Interviewer: A methionine sits on a loop near the tail of our target, the bacterial molybdopterin synthase sulfur carrier subunit. The binder is an antibody Fv.

The target sequence is: MDVLYFAWVRERIGLPKERIETTAATVAELVEELKAREERYEAAFADLSALRVAVDQELTDFDAPLAGVREVAFFPPMTGG

The starting design is: VH: QVQLQESGPGLVKPSETLSLTCTVSGFTKSAHWDHWVRQAPGKGLEWLGVIDHDGTAVYNTPFTSRLTISVDTSKNQFSLKLSSVTAADTAVYYCARGTYTQILHWGQGTLVTVSS VL: EIVLTQSPDFQSVTPKEKVTITCRASQSIYGDLHWYQQKPDQSPKLLIKHDDDLESGIPSRFSGSGSGTDFTLTINSLEAEDAATYYCQQGDEWPLTFGQGTKLEIK

Here is the predicted structure of the unmutated complex.
């Protein structure tokens, strides 16, 4: 599946997207898998309350299932100007 | 197959409020970012701002006091209001949908002329 | 705010020639430099995303390259239909900004 990173999430990860093969059943399991890779992933996902997630472009939460999913996107909530 | 269409008055008097609505069809995913961009005649593109599904908007700095972007998810619409317009606000206004940082789909654009 | 400066502002070109357009950023951009094509009386169209990723349906004669502050859009064999204005756009920080544009015309 493709994993997309936006804004400061992208800056901390250092990539706008990557192709990932995973057996994670949920977004939360995928996040733990990513955090175990390197410190930059751990830093990006340290506080999930600061993040939003979309699965195949639908806003959802971190317990969302990944079966059949093509794309997961992580991004911060927008702050009003 | 996403289509965006701008609507609103093509002529606005100086000091009044420019008001436009963008209607989105063909795509109803909840994770999207809706942008307004304008282009003065013969000039380049100027990003005005963006709004997300939750109604949180971010505006380009020169417009923070005059610009309001809003969303009506029940109608698949988002809107722009620009107050206290002058001739400098004459432009083609594009609504657009994209990601947080890039624009994927553009409307056809609508010319708004600010003139007495 | 990140200022994008394109070069050239205008170029008159012959079909089949190779054309390059540059975009220089006032600070480093990390994977969020995008290119748009705008034909006369049309809305802009996404060509290249994320520095060098060709958008689906865009002819392979278009390519993007560069990193950091220096980016290039290349048209390897110009077609008459490529007469348009080209814009770079950064998505690295708010506000989103565009280059001033590069107009290509056919000789």
């Amino acid at each position: 599946m493709d994993v997309l990173y936006f804004a400061w999430v992208r800056e901390r990860i250092g990539l706008p997207k990557e192709r990932i093969e995973t057996t994670a059943a949920t977004v939360a399991e995928l996040v733990e898998e990513l955090k175990a890779r390197e410190e930059r992933y751990e830093a990006a996902f340290a506080d999930l309350s600061a993040l939003r997630v979309a699965v195949d472009q639908e806003l959802t939460d971190f317990d969302a299932p990944l079966a059949g999913v093509r794309e997961v996107a992580f991004f911060p909530p927008m702050t009003g100007g | 197959q996403v289509q965006l269409q701008e609507s609103g008055p093509g002529l606005v008097k100086p000091s009044e409020t420019l008001s436009l609505t963008c209607t989105v069809s063909g795509f109803t995913k909840s994770a999207h970012w809706d942008h307004w961009v304008r282009q003065a005649p013969g000039k380049g593109l100027e990003w005005l701002g963006v709004i997300d599904h939750d109604g949180t908007a971010v505006y380009n700095t020169p417009f923070t006091s005059r610009l309001t972007i809003s969303v009506d998810t029940s109608k698949n619409q988002f809107s722009l209001k620009l107050s206290s317009v002058t001739a400098a606000d004459t432009a083609v206004y594009y609504c657009a949908r994209g990601t947080y940082t890039q624009i994927l789909h553009w409307g056809q654009g609508t010319l708004v002329t600010v003139s007495s | 705010e990140i200022v994008l400066t394109q070069s050239p502002d205008f170029q008159s070109v012959t079909p089949k020639e190779k054309v390059t357009i540059t975009c220089r950023a006032s600070q480093s951009i990390y994977g969020d430099l995008h290119w748009y094509q705008q034909k006369p009386d049309q809305s802009p169209k996404l060509l290249i995303k994320h520095d060098d990723d060709l958008e689906s349906g865009i002819p392979s004669r278009f390519s993007g390259s560069g990193s950091g502050t220096d980016f290039t859009l290349t048209i390897n064999s110009l077609e008459a239909e490529d007469a348009a204005t080209y814009y770079c756009q950064q998505g690295d920080e708010w506000p989103l900004t565009f280059g001033q544009g590069t107009k290509l015309e056919i000789k």

How does the antibody meet that methionine?

Designer: Every structure and outcome here is a computed prediction, untested by experiment. Antibody residues carry HC or LC for heavy or light chain, unprefixed residues are the target's, and numbering is sequential along each chain.

The methionine, M78, lies against CDR-H2 and HC Y100. CDR-H1 follows the target's Q57 to L59 loop and reaches F75, while CDR-H3 covers F6. Light-chain aspartates pair with R10 and K17.

Interviewer: What happens with HC H53Y and LC Y30R?

Designer: This mutant ranks higher and becomes the baseline. In CDR-H2, HC Y53 keeps the histidine's contact with L59 and adds F75. In CDR-L1, LC Y30 only grazes R10, whereas arginine forms a backbone hydrogen bond with it and a salt bridge with E11, despite sitting near R10's positive charge. LC D32 also gains contact with P16, and LC H50 with K17. Either substitution could account for the gain.

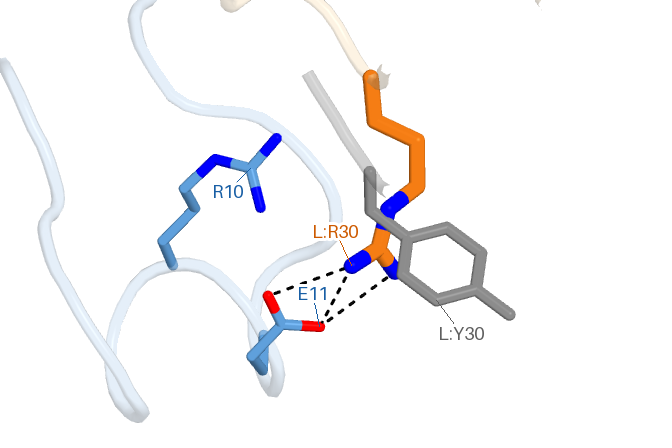
LC Y30R beside R10 and E11, with the old side chain gray, the new one orange and target residues blue. Here and below, any dashes link polar atoms that lie close in one sampled model; the text goes by what most predictions agree on, which may be fewer bonds.

Interviewer: And HC D52Y with LC R30I?

Designer: The pair ranks lower, so the baseline stays. The antibody docks differently: HC 52 leaves M78 for E58 and L59, hydrogen bonding to the latter's backbone, while LC 30 trades R10 and the E11 salt bridge for P16 and K17. With the whole pose shifted, neither substitution can be judged alone.

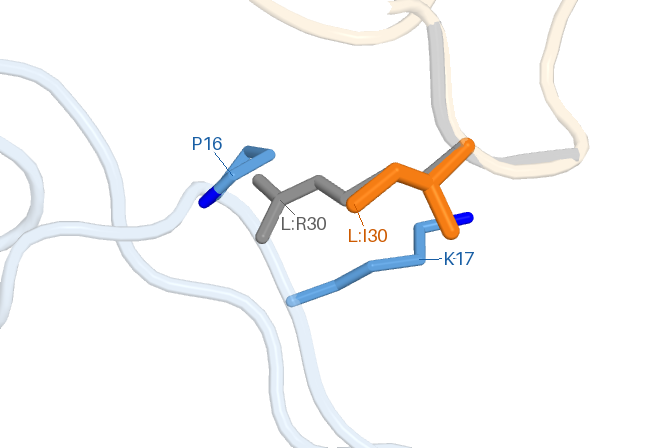
LC R30I with target P16 and K17, the old binder laid onto the new pose.

Interviewer: What about HC D52N alone?

Designer: It is predicted to be strongly deleterious and is dropped. The aspartate rests against M78, but the mutant cannot be placed reliably, so its contacts are unknown. Asparagine keeps the size and removes the charge; the methionine contact does not explain why that matters.

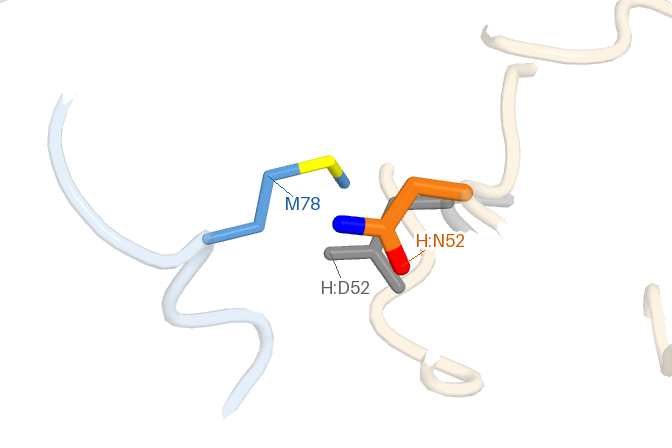
HC D52N near target M78, overlaid on the earlier pose.

Interviewer: How do HC S30Y and HC W33L fare in CDR-H1?

Designer: They rank far lower and are discarded. HC S30 hydrogen bonds with E58 and the backbone of L59, and HC W33 lies against F75. No dependable arrangement emerges for the mutant. Tyrosine may crowd the loop, and leucine may cover F75 poorly.

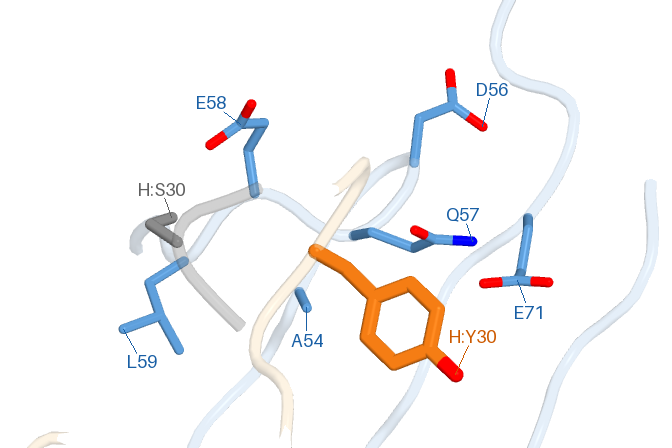
HC S30Y on the earlier pose, near target Q57, E58 and L59.

Interviewer: Suppose HC S30R comes with HC T101K.

Designer: That is predicted to destabilize the complex greatly, so neither is kept. It replaces the hydrogen-bonding serine and a CDR-H3 threonine that just brushes F6, and the docking becomes uncertain. Arginine might seem suited to acidic E58, but it is probably too long to reproduce serine's close bonds.

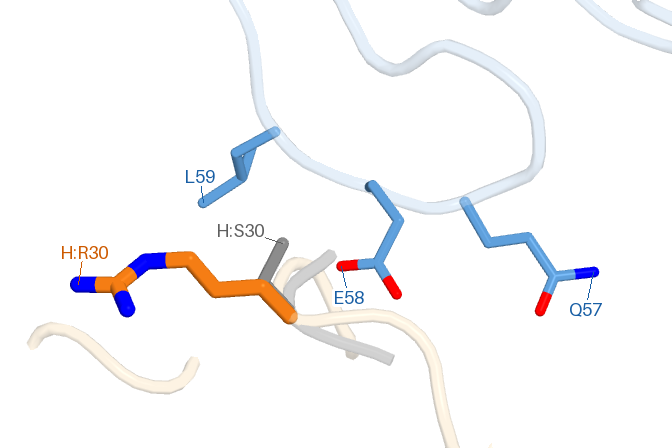
HC S30R on the earlier pose, beside target Q57, E58 and L59.

Interviewer: What do HC K29L and LC W94Y do?

Designer: The mutant ranks far below the baseline, which stands. HC K29 lies along Q57 and E58, and LC W94, in CDR-L3, touches M78. Their replacements have no trustworthy placement. Losing a positive charge near E58 could hurt, as could a smaller ring against the methionine.

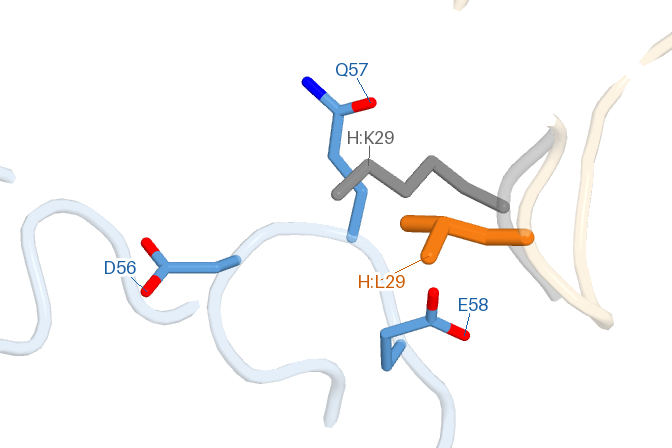
HC K29L on the earlier pose, with target D56, Q57 and E58.

Interviewer: And HC K29S with LC D32R?

Designer: The prediction is strongly deleterious, and both are set aside. LC D32 forms a salt bridge with R10 and contacts P16. The mutant's pose is unresolved, but arginine there would plausibly repel R10, while serine at HC 29 offers less surface to Q57 and E58.

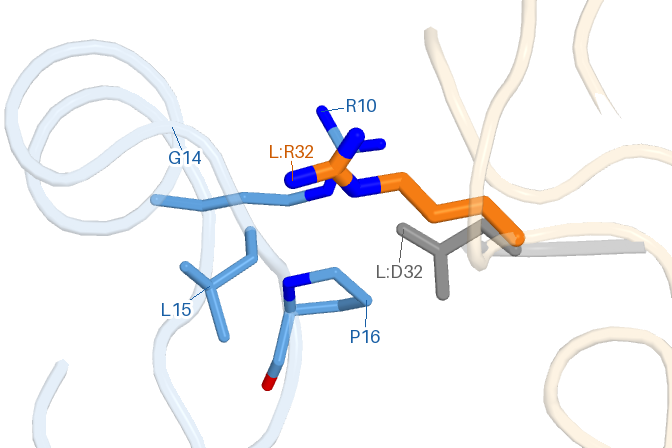
LC D32R on the earlier pose, with target R10, G14, L15 and P16.

Interviewer: Where does HC A31S rank?

Designer: Far lower, so alanine stays. It nestles against Q57 and L59, with a backbone-to-backbone hydrogen bond to Q57. Serine adds only a hydroxyl, yet leaves no reliable pose. Perhaps this spot cannot accommodate a polar group without a partner.

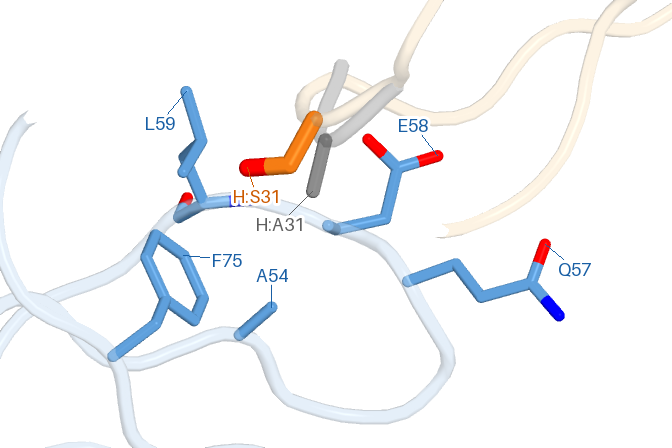
HC A31S on the earlier pose, among target A54, Q57, L59 and F75.

Interviewer: What about HC S30V with HC Y100H?

Designer: Together they are predicted to destabilize the complex severely and are not retained. HC Y100 contacts F6, A7, F75 and M78 and hydrogen bonds to the backbone of P76. The new geometry is uncertain, but histidine probably falls short of that backbone, and valine lacks the hydroxyl that HC S30 offers the E58 loop.

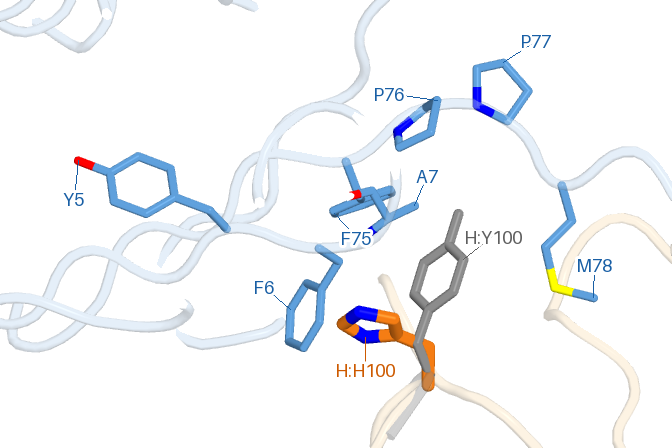
HC Y100H on the earlier pose, with target F6, A7, F75, P76 and M78.

Interviewer: How about HC A31H and HC W33F?

Designer: They rank much lower, leaving the baseline unchanged. The mutant has no credible docking. Histidine may be too bulky for alanine's place against Q57 and L59, and phenylalanine offers F75 less ring surface than tryptophan.

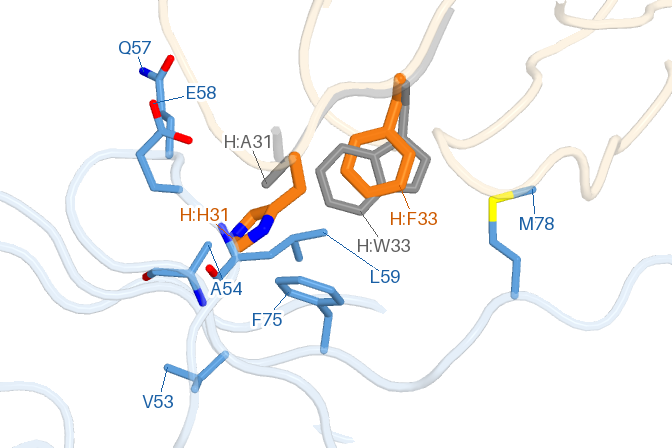
HC A31H and HC W33F on the earlier pose, with target Q57, L59, F75 and M78.

Interviewer: And HC T28N with HC S30V?

Designer: This pair is predicted to be highly deleterious and is dropped. HC T28 only skims E58, whereas HC S30 hydrogen bonds to that loop. Losing serine is the likelier cause, though the substitutions are not separated and the new contacts are unknown.

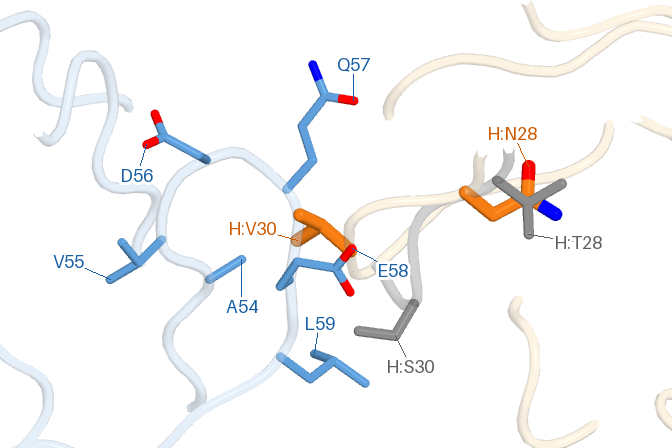
HC S30V and HC T28N on the earlier pose, along target A54 to L59.

Interviewer: What comes of HC Y53L with HC Y100R?

Designer: A far lower rank, so both tyrosines remain. HC Y53 covers L59 and F75, and HC Y100 lies among F6, A7, F75 and M78. The mutant cannot be positioned with confidence. Leucine has less reach, and arginine would bring charge onto a largely nonpolar surface; either could be costly.

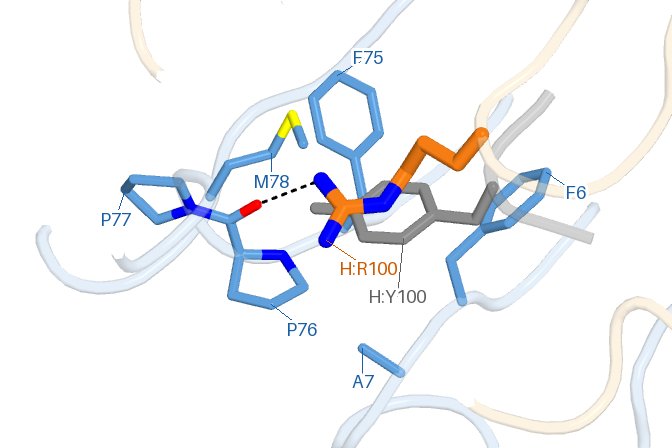
HC Y100R with target F6, A7, F75, P76 and M78.

Interviewer: What does HC W33Y do by itself?

Designer: It is predicted to destabilize the complex sharply, and tryptophan stays. Its contact with F75 gives way to an uncertain pose. An aromatic ring alone is apparently insufficient: the larger indole may fit better, or tyrosine's hydroxyl may be unwelcome.

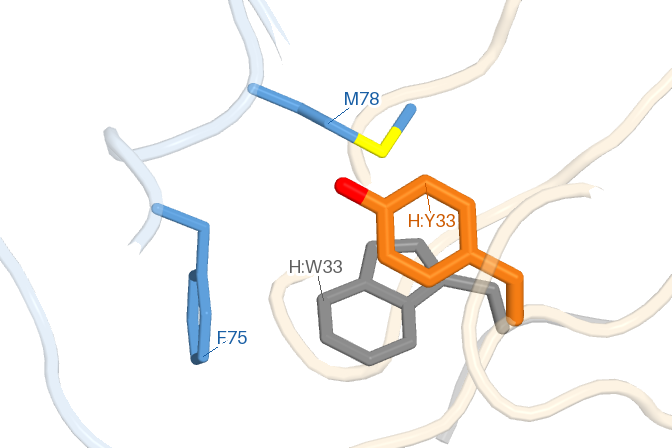
HC W33Y on the earlier pose, beside target F75 and M78.

Interviewer: And HC T99F, in CDR-H3?

Designer: It is predicted to be beneficial and joins the baseline. Threonine contacts only F6, while phenylalanine also reaches A54, Q57, A73 and F75, probably filling a mostly hydrophobic patch on the target's strands. Elsewhere, HC V50 gains M78, HC Y100 loses it, and HC A31 no longer packs against Q57. The charge of LC R30 is also no longer close to R10.

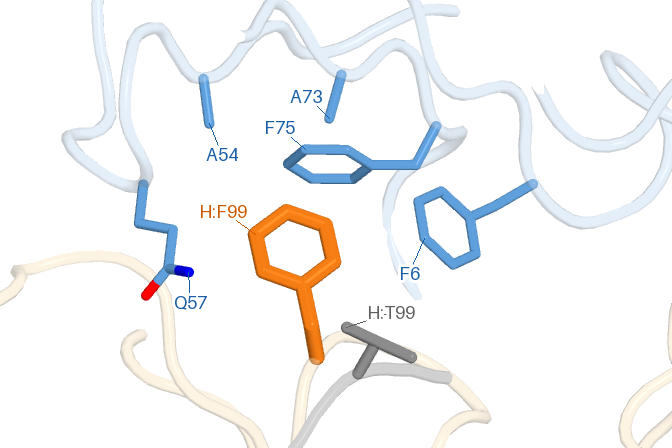
HC T99F with target F6, A54, Q57, A73 and F75.

Interviewer: How do HC Q102I and LC R30I compare?

Designer: The mutant ranks higher, and both are carried forward. In CDR-H3, glutamine scarcely reaches F6, whereas HC I102 rests against it, a good match for a nonpolar ring. LC I30 retains arginine's backbone hydrogen bond to R10 and its contact with E11, and adds G14. Better packing may explain the gain, but the credit cannot be divided. LC R30I also appears in the lower-ranked mutant with HC D52Y, so that result is no verdict on isoleucine itself.

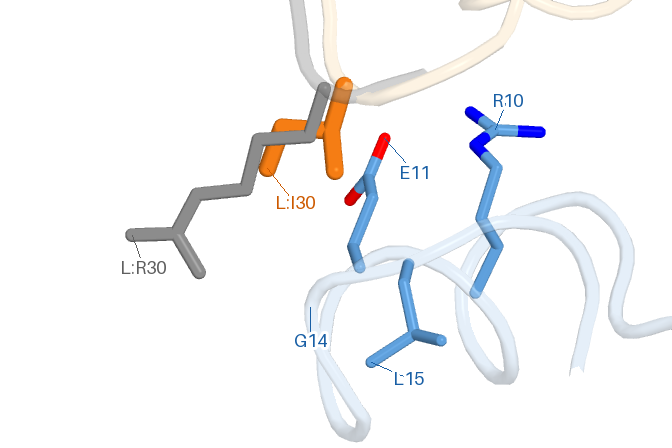
LC R30I with target R10, E11, G14 and L15.

Interviewer: Which design ranks highest overall?

Designer: That one, far above the start. It carries HC H53Y, HC T99F, HC Q102I and LC Y30I, the last by way of arginine.

Its sequence is: VH: QVQLQESGPGLVKPSETLSLTCTVSGFTKSAHWDHWVRQAPGKGLEWLGVIDYDGTAVYNTPFTSRLTISVDTSKNQFSLKLSSVTAADTAVYYCARGFYTIILHWGQGTLVTVSS VL: EIVLTQSPDFQSVTPKEKVTITCRASQSIIGDLHWYQQKPDQSPKLLIKHDDDLESGIPSRFSGSGSGTDFTLTINSLEAEDAATYYCQQGDEWPLTFGQGTKLEIK

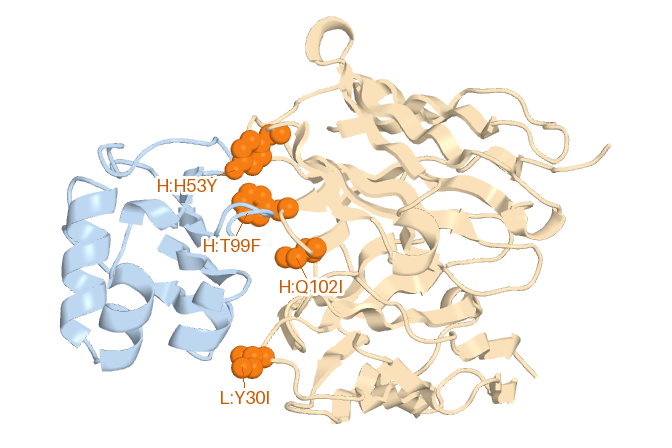
The final complex, with the target pale blue, the binder pale orange and side chains that differ from the start as orange spheres.

Interviewer: So what does this target want from a binder?

Designer: The predictions favor broad aromatic and nonpolar cover over F6, F75 and M78. Phenylalanine at HC 99 and tryptophan at HC 33 have the clearest support. HC Y53, HC Y100, HC I102 and LC W94 complete that surface, though their evidence comes from paired substitutions.

Along Q57 to L59, they favor small residues that hydrogen bond closely, HC S30 and, through its backbone, HC A31, with HC K29 alongside. They also favor keeping aspartate at HC 52. In the best model, LC D32 and LC D92 pair with R10 and LC D53 with K17, while LC 30 can bond through the backbone without carrying a charge.

They argue against bulk at HC 30 or HC 31, smaller side chains at HC 33, and positive charge at LC 32 or against the hydrophobic patch. Even conservative substitutions deserve caution: HC A31S, HC W33Y and HC D52N are each predicted to be strongly deleterious.